Q: What surface of the target does the binder cover?

A: The target is a DUF222 domain-containing protein from Actinopolymorpha alba, possibly just one domain of it. The binder, a 63-residue minibinder, lays two helices across a mostly helical patch where isoleucines, leucines and alanines mix with polar side chains. All structures here, and all verdicts on whether binding rises, falls or holds, are computed rather than measured.

Q: These are the starting sequences.

Target: MVADSVSVMDFTTGAPPTLPLRGLLDMVQDGLAQALNSPVWSRTDADTADGLEQVHQIVAMAEALRLQFIHDADTRELASQAGATSTAAWLRHKLHLHPGAIGADVKLAKALETNLQATGQALAAGRISFLHAKIIRESINL

Binder: MSSKESREEKLKKYRENIEVIFDAWEYIEEIAKDDDDEDREEVIEEIKIAYKLLKKRLKEIEK

In silico complex, binder last:
């Protein structure tokens, strides 16, 4: 498939596919939707084992991204702009989340951007789980 | 301050949390060996601090 056409193979860019954020999120959603529709019975044992590990990492990465958005929304004071009393209150209504957990998420999101940046990077890389990051923060900041 | 916890509930919670912290430490050291050593060591340092604090609190409750 490597043709002699140099214009098809742009050696100078090697550029990463940089899409606007919305496009990136759409691609992730679409990929997950397609994976969910794939036939389970056609998977090998290895497909199942590898898939479990990869999905676990994807979940960790998605949680890291969600926390980055939460901290960004908090920093921008989007809750105040919407007439809500706090970021937690605003997110509870906007995303229909369980009220008991969202306040802890706001605190975790801030910690991963400030005093637990390495933990945040590990979560973003899928190297630890959301539960790991949560308990690390709770253990330091009771 | 939304809930009350008995001494036994706190002990169980802290013991479970110690296992979570240890899992994170072991996972980073053993499974992510091909990562950038500096990034790996930075997260391990944060985990160590969490582990030490949680162990100390557990011992204080067990007294």
């Amino acid at each position: 498939m490597v043709a002699d056409s140099v214009s098809v193979m742009d050696f100078t860019t090697g550029a990463p596919p940089t899409l606007p954020l919305r496009g990136l999120l759409d691609m992730v959603q679409d990929g997950l939707a397609q994976a969910l529709n794939s036939p389970v019975w056609s998977r090998t044992d290895a497909d199942t084992a590898d898939g479990l590990e990869q999905v676990h990492q994807i979940v960790a990465m998605a949680e890291a991204l969600r926390l980055q958005f939460i901290h960004d929304a908090d920093t921008r004071e989007l809750a105040s702009q919407a007439g809500a009393t706090s970021t937690a209150a605003w997110l509870r209504h906007k995303l229909h989340l369980h009220p008991g957990a969202i306040g802890a998420d706001v605190k975790l999101a801030k910690a991963l951007e400030t005093n637990l940046q390495a933990t945040g990077q590990a979560l973003a890389a899928g190297r630890i789980s959301f539960l790991h990051a949560k308990i690390i923060r709770e253990s330091i900041n009771l | 301050m939304s809930s009350k916890e008995s001494r036994e509930e706190k002990l169980k919670k802290y013991r479970e949390n110690i296992e979570v912290i240890f899992d994170a430490w072991e996972y980073i050291e053993e499974i992510a060996k091909d990562d950038d050593d500096e990034d790996r060591e930075e997260v391990i340092e944060e985990i160590k601090i969490a582990y030490k604090l949680l162990k100390k609190r557990l011992k204080e409750i067990e007294k």

Each mutant is compared with the reference, the best design so far. True or false: with Leu53→Lys, the binder no longer binds as well as the reference.

A: True, it is predicted to bind far less well, and it is dropped. The binder's Leu53, on the second helix, rests against the target's Ile140, whereas the mutant has no reliable placement on the target. A charged amine is probably a poor partner for that hydrocarbon side chain.

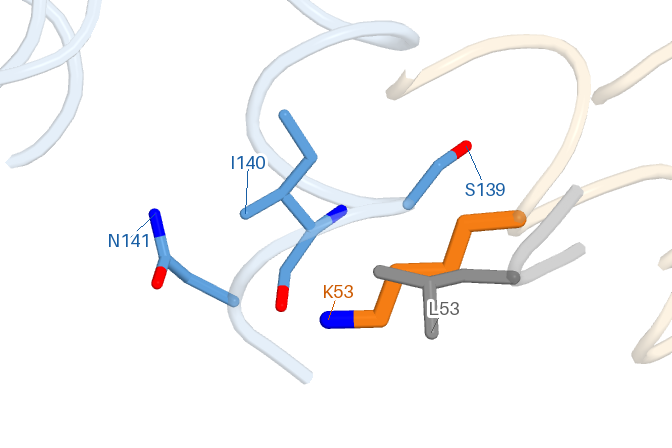
Leu53→Lys, overlaid on the earlier pose near the target's Ser139, Ile140 and Asn141, with the old side chain gray, the new one orange and target residues blue. Only one of the repeated predictions is pictured each time, with dashes for its possible hydrogen bonds; only those that persist from model to model count as bonds in the text.

Q: Does the Ile28→Phe mutant retain, exceed or fall short of the reference's binding?

A: It falls far short in the prediction and is discarded. Ile28, on the binder's first helix, nestles against the target's Arg127 and Ile128. With phenylalanine, no convincing complex emerges. Both residues are hydrophobic, so the likely trouble is the size and shape of the ring.

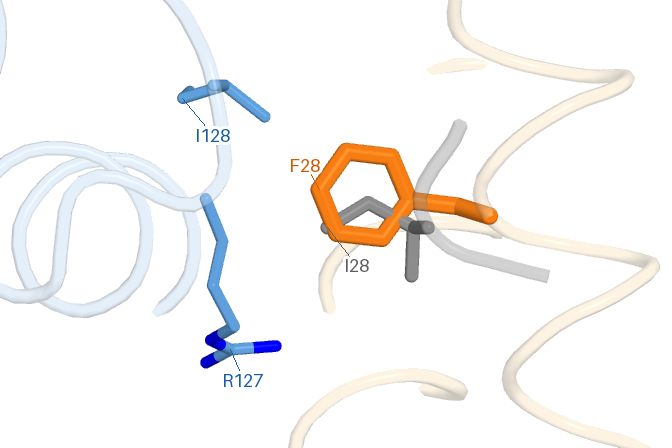
Ile28→Phe beside the target's Arg127 and Ile128.

Q: Characterise the effect of Asp23→Asn.

A: Neutral: predicted binding is essentially unaltered, and the reference stands. The binder's Asp23 only grazes the target's His132, and asparagine makes no lasting contact. The negative charge at this edge of the first helix seems to matter little.

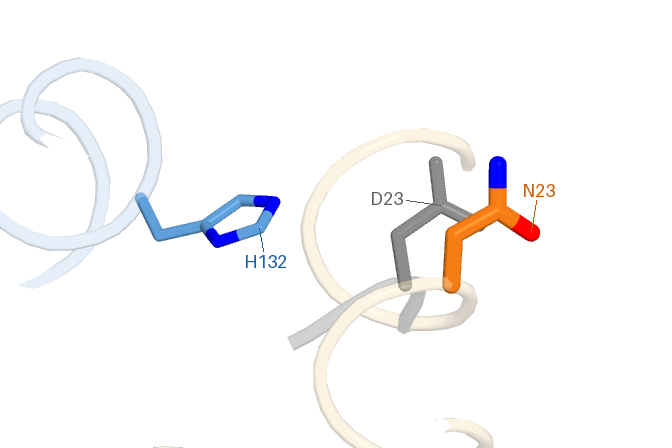
Asp23→Asn near the target's His132.

Q: In short, what is the expected effect of Ile21→Tyr + Asp23→Glu?

A: It is expected to diminish binding greatly, so neither replacement is kept. The binder's Ile21 lies against the target's Ile135 and Ile136, while Asp23 is peripheral. The mutant finds no dependable binding position. A bulky tyrosine crowding those isoleucines is the likelier cause, but neither replacement is tested alone.

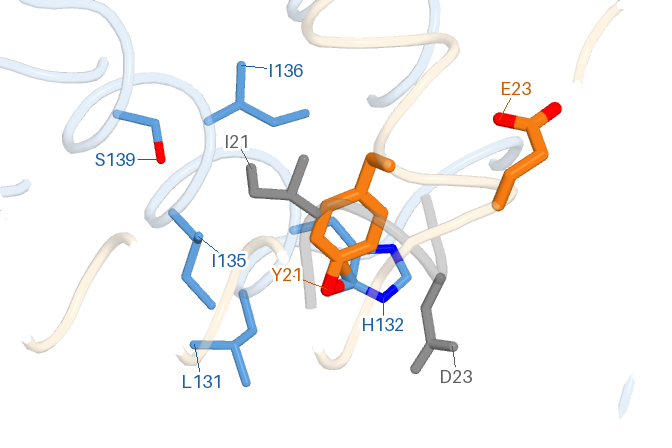
Ile21→Tyr + Asp23→Glu with the target's Leu131, His132, Ile135, Ile136 and Ser139.

Q: Good or bad for binding: Ile31→Arg + Leu54→Gln?

A: Good, by the prediction, and this mutant becomes the reference. On the binder's first helix, Ile31 has no consistent partner, but the longer, positive arginine forms a salt bridge with the target's Glu53. On the second, Leu54 simply leans on the target's Ser139, whereas glutamine hydrogen-bonds to it. The binder's Ile21 loses touch with the target's Ile136. Both replacements match polar groups with polar partners, which plausibly explains the gain, though their shares cannot be separated.

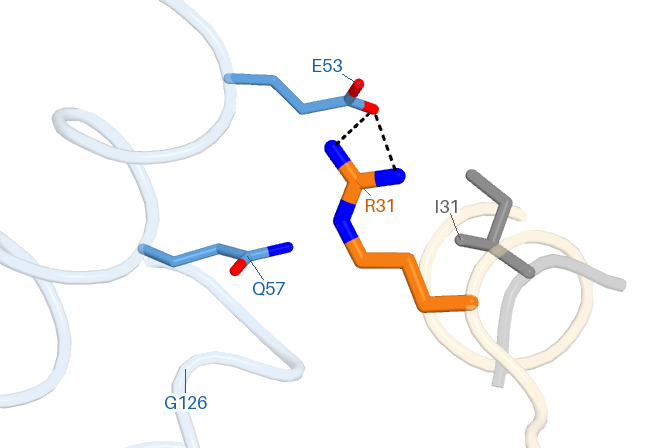
Ile31→Arg with the target's Glu53, Gln57 and Gly126.

Q: True or false: with Val43→Lys, the binder no longer binds as well as the reference.

A: True, predicted binding is much weaker, and valine stays. The binder's Val43, on the second helix, fits against the target's Ala118, Thr119 and Ala122. With lysine, the binder has no credible docked arrangement. Those small residues offer no counter-charge, so a long, positive side chain is probably hard to accommodate.

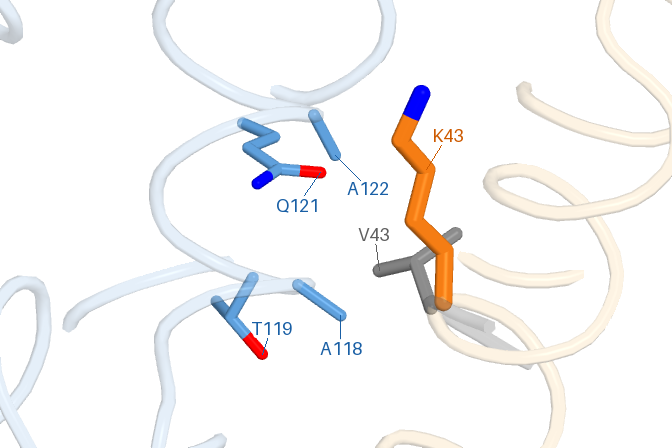
Val43→Lys among the target's Ala118, Thr119, Gln121 and Ala122.

Q: Does Val20→Ile retain, exceed or fall short of the reference's binding?

A: It retains it in the prediction, and the reference is unchanged. Either residue at this spot on the binder's first helix touches the target's Leu131, His132 and Ile135. There appears to be room for the extra carbon, but no reward for it.

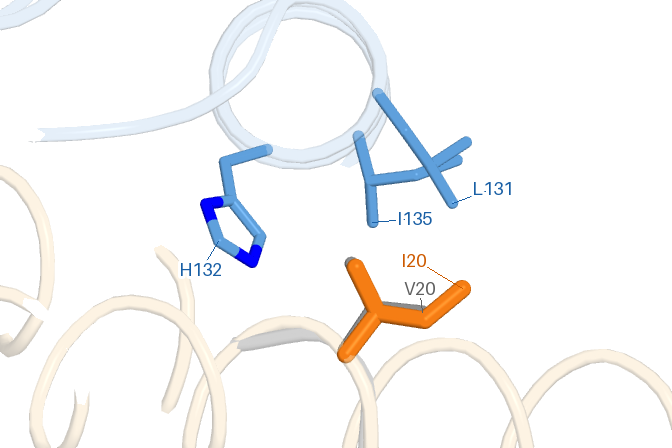
Val20→Ile against the target's Leu131, His132 and Ile135.

Q: Characterise the effect of Arg31→Tyr + Glu46→Phe.

A: Strongly unfavourable: modelled binding suffers badly, and both are dropped. The binder's Arg31 supplies the salt bridge to the target's Glu53. Its Glu46, on the second helix, lies against the target's Leu116 and Ala118 and hydrogen-bonds to the backbone of Ala118 and Thr119 and to the Thr119 side chain. The mutant has no trustworthy bound structure. Tyrosine lacks the charge for the bridge, and phenylalanine cannot replace those hydrogen bonds, so either loss could contribute.

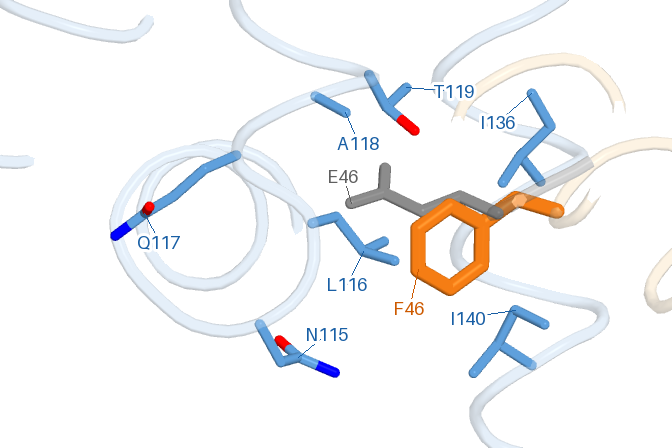
Glu46→Phe near the target's Leu116, Ala118 and Thr119.

Q: Briefly, what is the expected effect of Tyr27→Ser?

A: It is expected to enhance binding, and it is carried into the reference. Tyr27, on the binder's first helix, hydrogen-bonds to the target's His56 and touches His56, Arg127 and His132. Serine gives these up for a hydrogen bond to the backbone of Arg127, and the binder's Arg31 now also lies against Arg127. Removing the ring may let the helix settle more comfortably on this target loop.

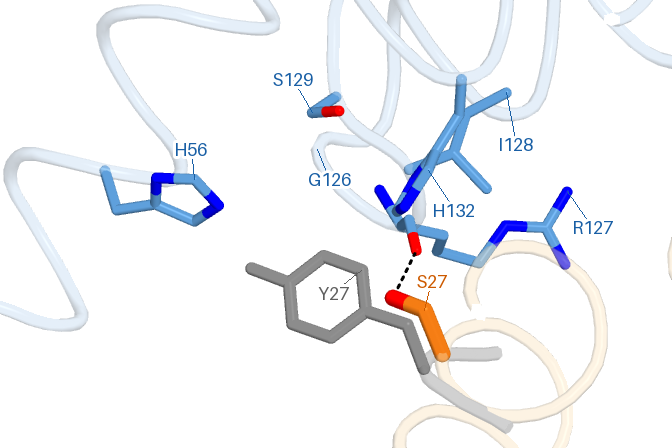
Tyr27→Ser with the target's His56, Arg127 and His132.

Q: Good or bad for binding: Arg31→Leu + Ala50→Thr?

A: Very bad, as computed, and neither is kept. In this reference, the binder's Arg31 lies along the target's Gln57 and Arg127, and Ala50, on the second helix, tucks against the target's Ile136 and Ile140. The mutant's placement is too uncertain to read contacts from. Threonine may crowd a tight spot, and leucine lacks arginine's reach and charge, but the blame cannot be divided.

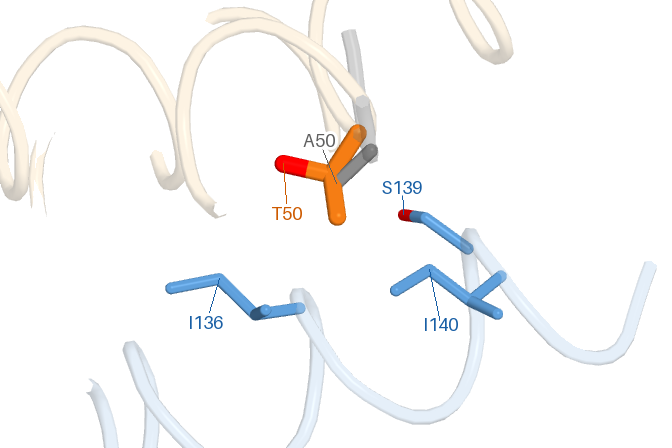
Ala50→Thr beside the target's Ile136, Ser139 and Ile140.

Q: True or false: with Asn17→Gly, the binder no longer binds as well as the reference.

A: False; it is predicted to bind about as well, and the reference stands. Asn17, on the binder's first helix, rests on the target's Ile135, which glycine only brushes. The hydrogen bond from the binder's Gln54 to the target's Ser139 also disappears. Neither contact seems essential here.

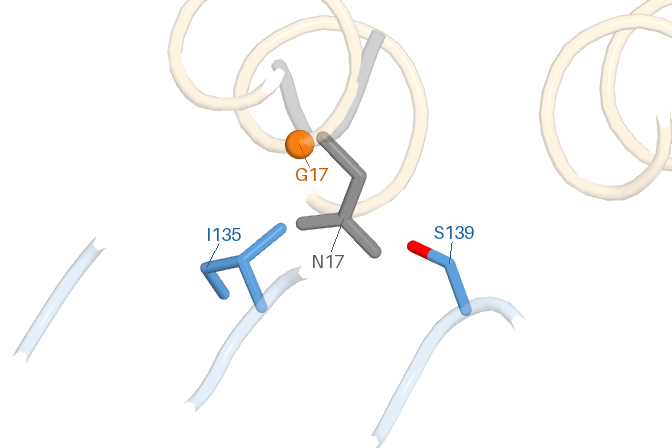
Asn17→Gly near the target's Ile135 and Ser139.

Q: Does Val43→Ile + Gln54→Arg retain, exceed or fall short of the reference's binding?

A: It retains it, by the prediction, and is not adopted. The binder's Ile43 keeps valine's contacts with the target's Ala118 and Ala122 but not Thr119. Arg54 preserves the hydrogen bond to the target's Ser139 and also reaches Leu142. Elsewhere, the binder's Ile47 parts from Ile136, its Ala50 from Ile140, and its Arg57 loses a hydrogen bond to the Ser139 backbone. Gains and losses may roughly cancel.

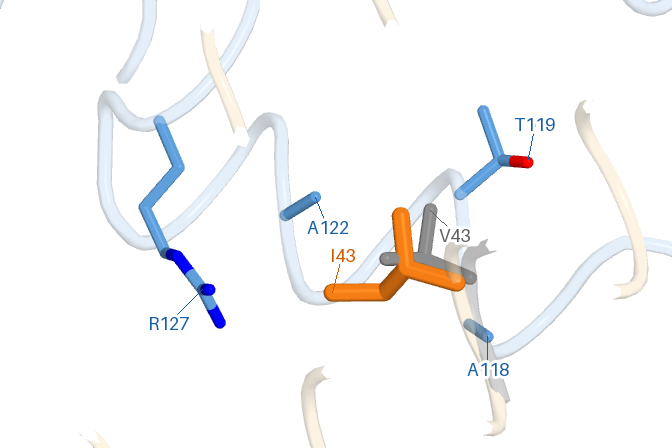
Val43→Ile with the target's Ala118, Thr119, Ala122 and Arg127.

Q: Characterise the effect of Asp39→Thr.

A: Favourable: predicted binding improves, and this becomes the reference. Asp39, on the binder's second helix, only skims the target's Gln121 and Arg127, and threonine has no persistent partner. The binder's Ala32, in the loop between its helices, now meets Arg127. The benefit may be indirect, since the contacts of position 39 do not explain it.

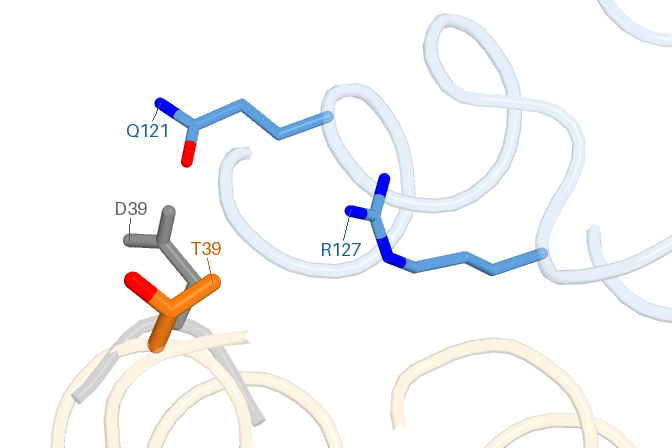
Asp39→Thr near the target's Gln121 and Arg127.

Q: What is the expected effect of Val20→Ile + Thr39→Val?

A: It is expected to diminish binding, so the reference stays. The binder's Ile20 touches the target's Leu131, His132 and Ile135, just as valine does. Val39 makes faint contact with the target's Gln121, and the binder's Ala32 leaves Arg127. Since Val20→Ile alone is neutral in an earlier reference, suspicion falls on swapping threonine's hydroxyl for a methyl, although that replacement is not tested separately.

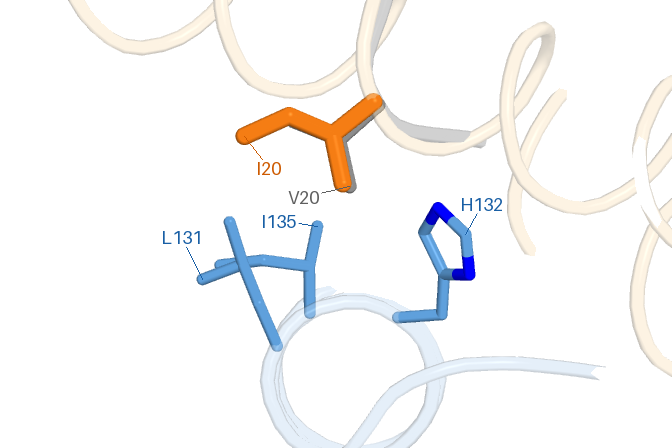
Val20→Ile beside the target's Leu131, His132 and Ile135.

Q: Good or bad for binding: Ala50→Gly?

A: Very bad in the prediction, and alanine stays. The methyl of the binder's Ala50 sits against the target's Ile136 and Ile140, whereas glycine scarcely reaches Ser139 and Ile140. The binder's Val43 regains the target's Thr119, but Ala32 loses Arg127. Glycine probably leaves a gap in the hydrophobic contact and may also loosen the helix.

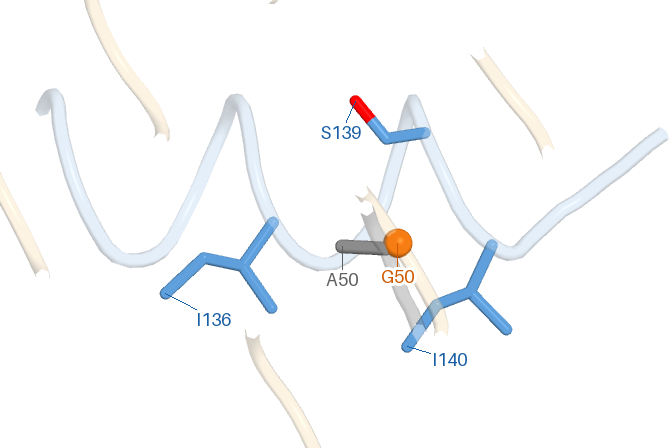
Ala50→Gly with the target's Ile136, Ser139 and Ile140.

Q: True or false: with Ile49→Thr, the binder no longer binds as well as the reference.

A: False; predicted binding is about the same, and the reference is kept. Isoleucine and threonine at this position on the binder's second helix both touch the target's Ile140. A smaller branched side chain apparently suffices, even with a hydroxyl.

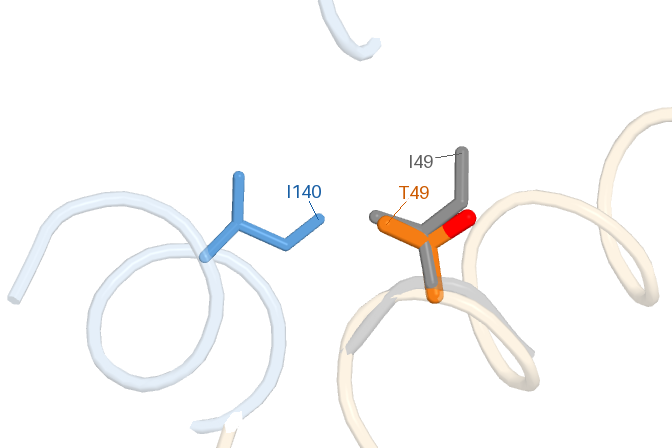
Ile49→Thr against the target's Ile140.

Q: Which design comes out best overall?

A: The one carrying Tyr27→Ser + Ile31→Arg + Asp39→Thr + Leu54→Gln. It is predicted to bind far better than the starting design, with a confidently modelled interface.

Final binder: MSSKESREEKLKKYRENIEVIFDAWESIEERAKDDDDETREEVIEEIKIAYKLQKKRLKEIEK

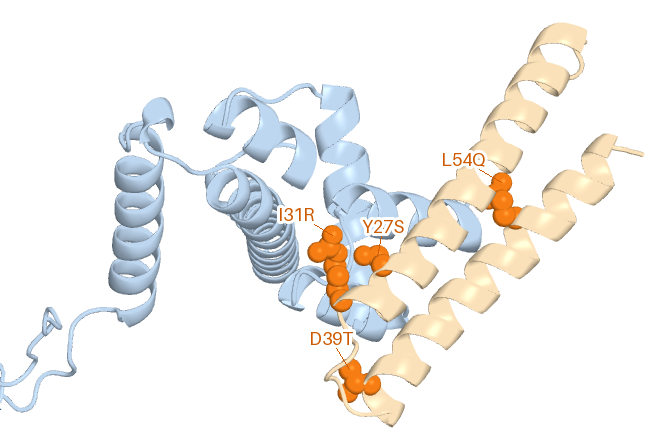
The whole final complex, with the target pale blue, the binder pale orange and side chains that differ from the start as orange spheres.

Q: What does this target want from a binder?

A: The predictions favour compact hydrophobic side chains at the heart of the interface. The binder's Ala50 and Leu53 cover the target's Ile140, with Ala50 also meeting Ile136. Its Val43 lies on Ala118 and Ala122, its Ile28 on Arg127 and Ile128, and valine or isoleucine at 20 on Leu131, His132 and Ile135.

Around these, they favour well-matched polar groups. The binder's Glu46 hydrogen-bonds to the target's Ala118 and Thr119, its Gln54 and Arg57 to Ser139, and its Arg31 pairs with Glu53, though these contacts are not tested singly. The target's Arg127 is a hub, taking a backbone hydrogen bond from the binder's small Ser27, a salt bridge from Asp35, and contacts from Arg31 and Ala32. Threonine is preferred at binder position 39, for unclear reasons, while 17, 23 and 49 each tolerate the single replacement tried.

The predictions argue against lysine at binder positions 43 and 53, phenylalanine at 28 and glycine at 50. On the weaker evidence of paired replacements, they also discourage aromatic rings at 21 and 46, giving up Arg31, threonine at 50 and valine at 39.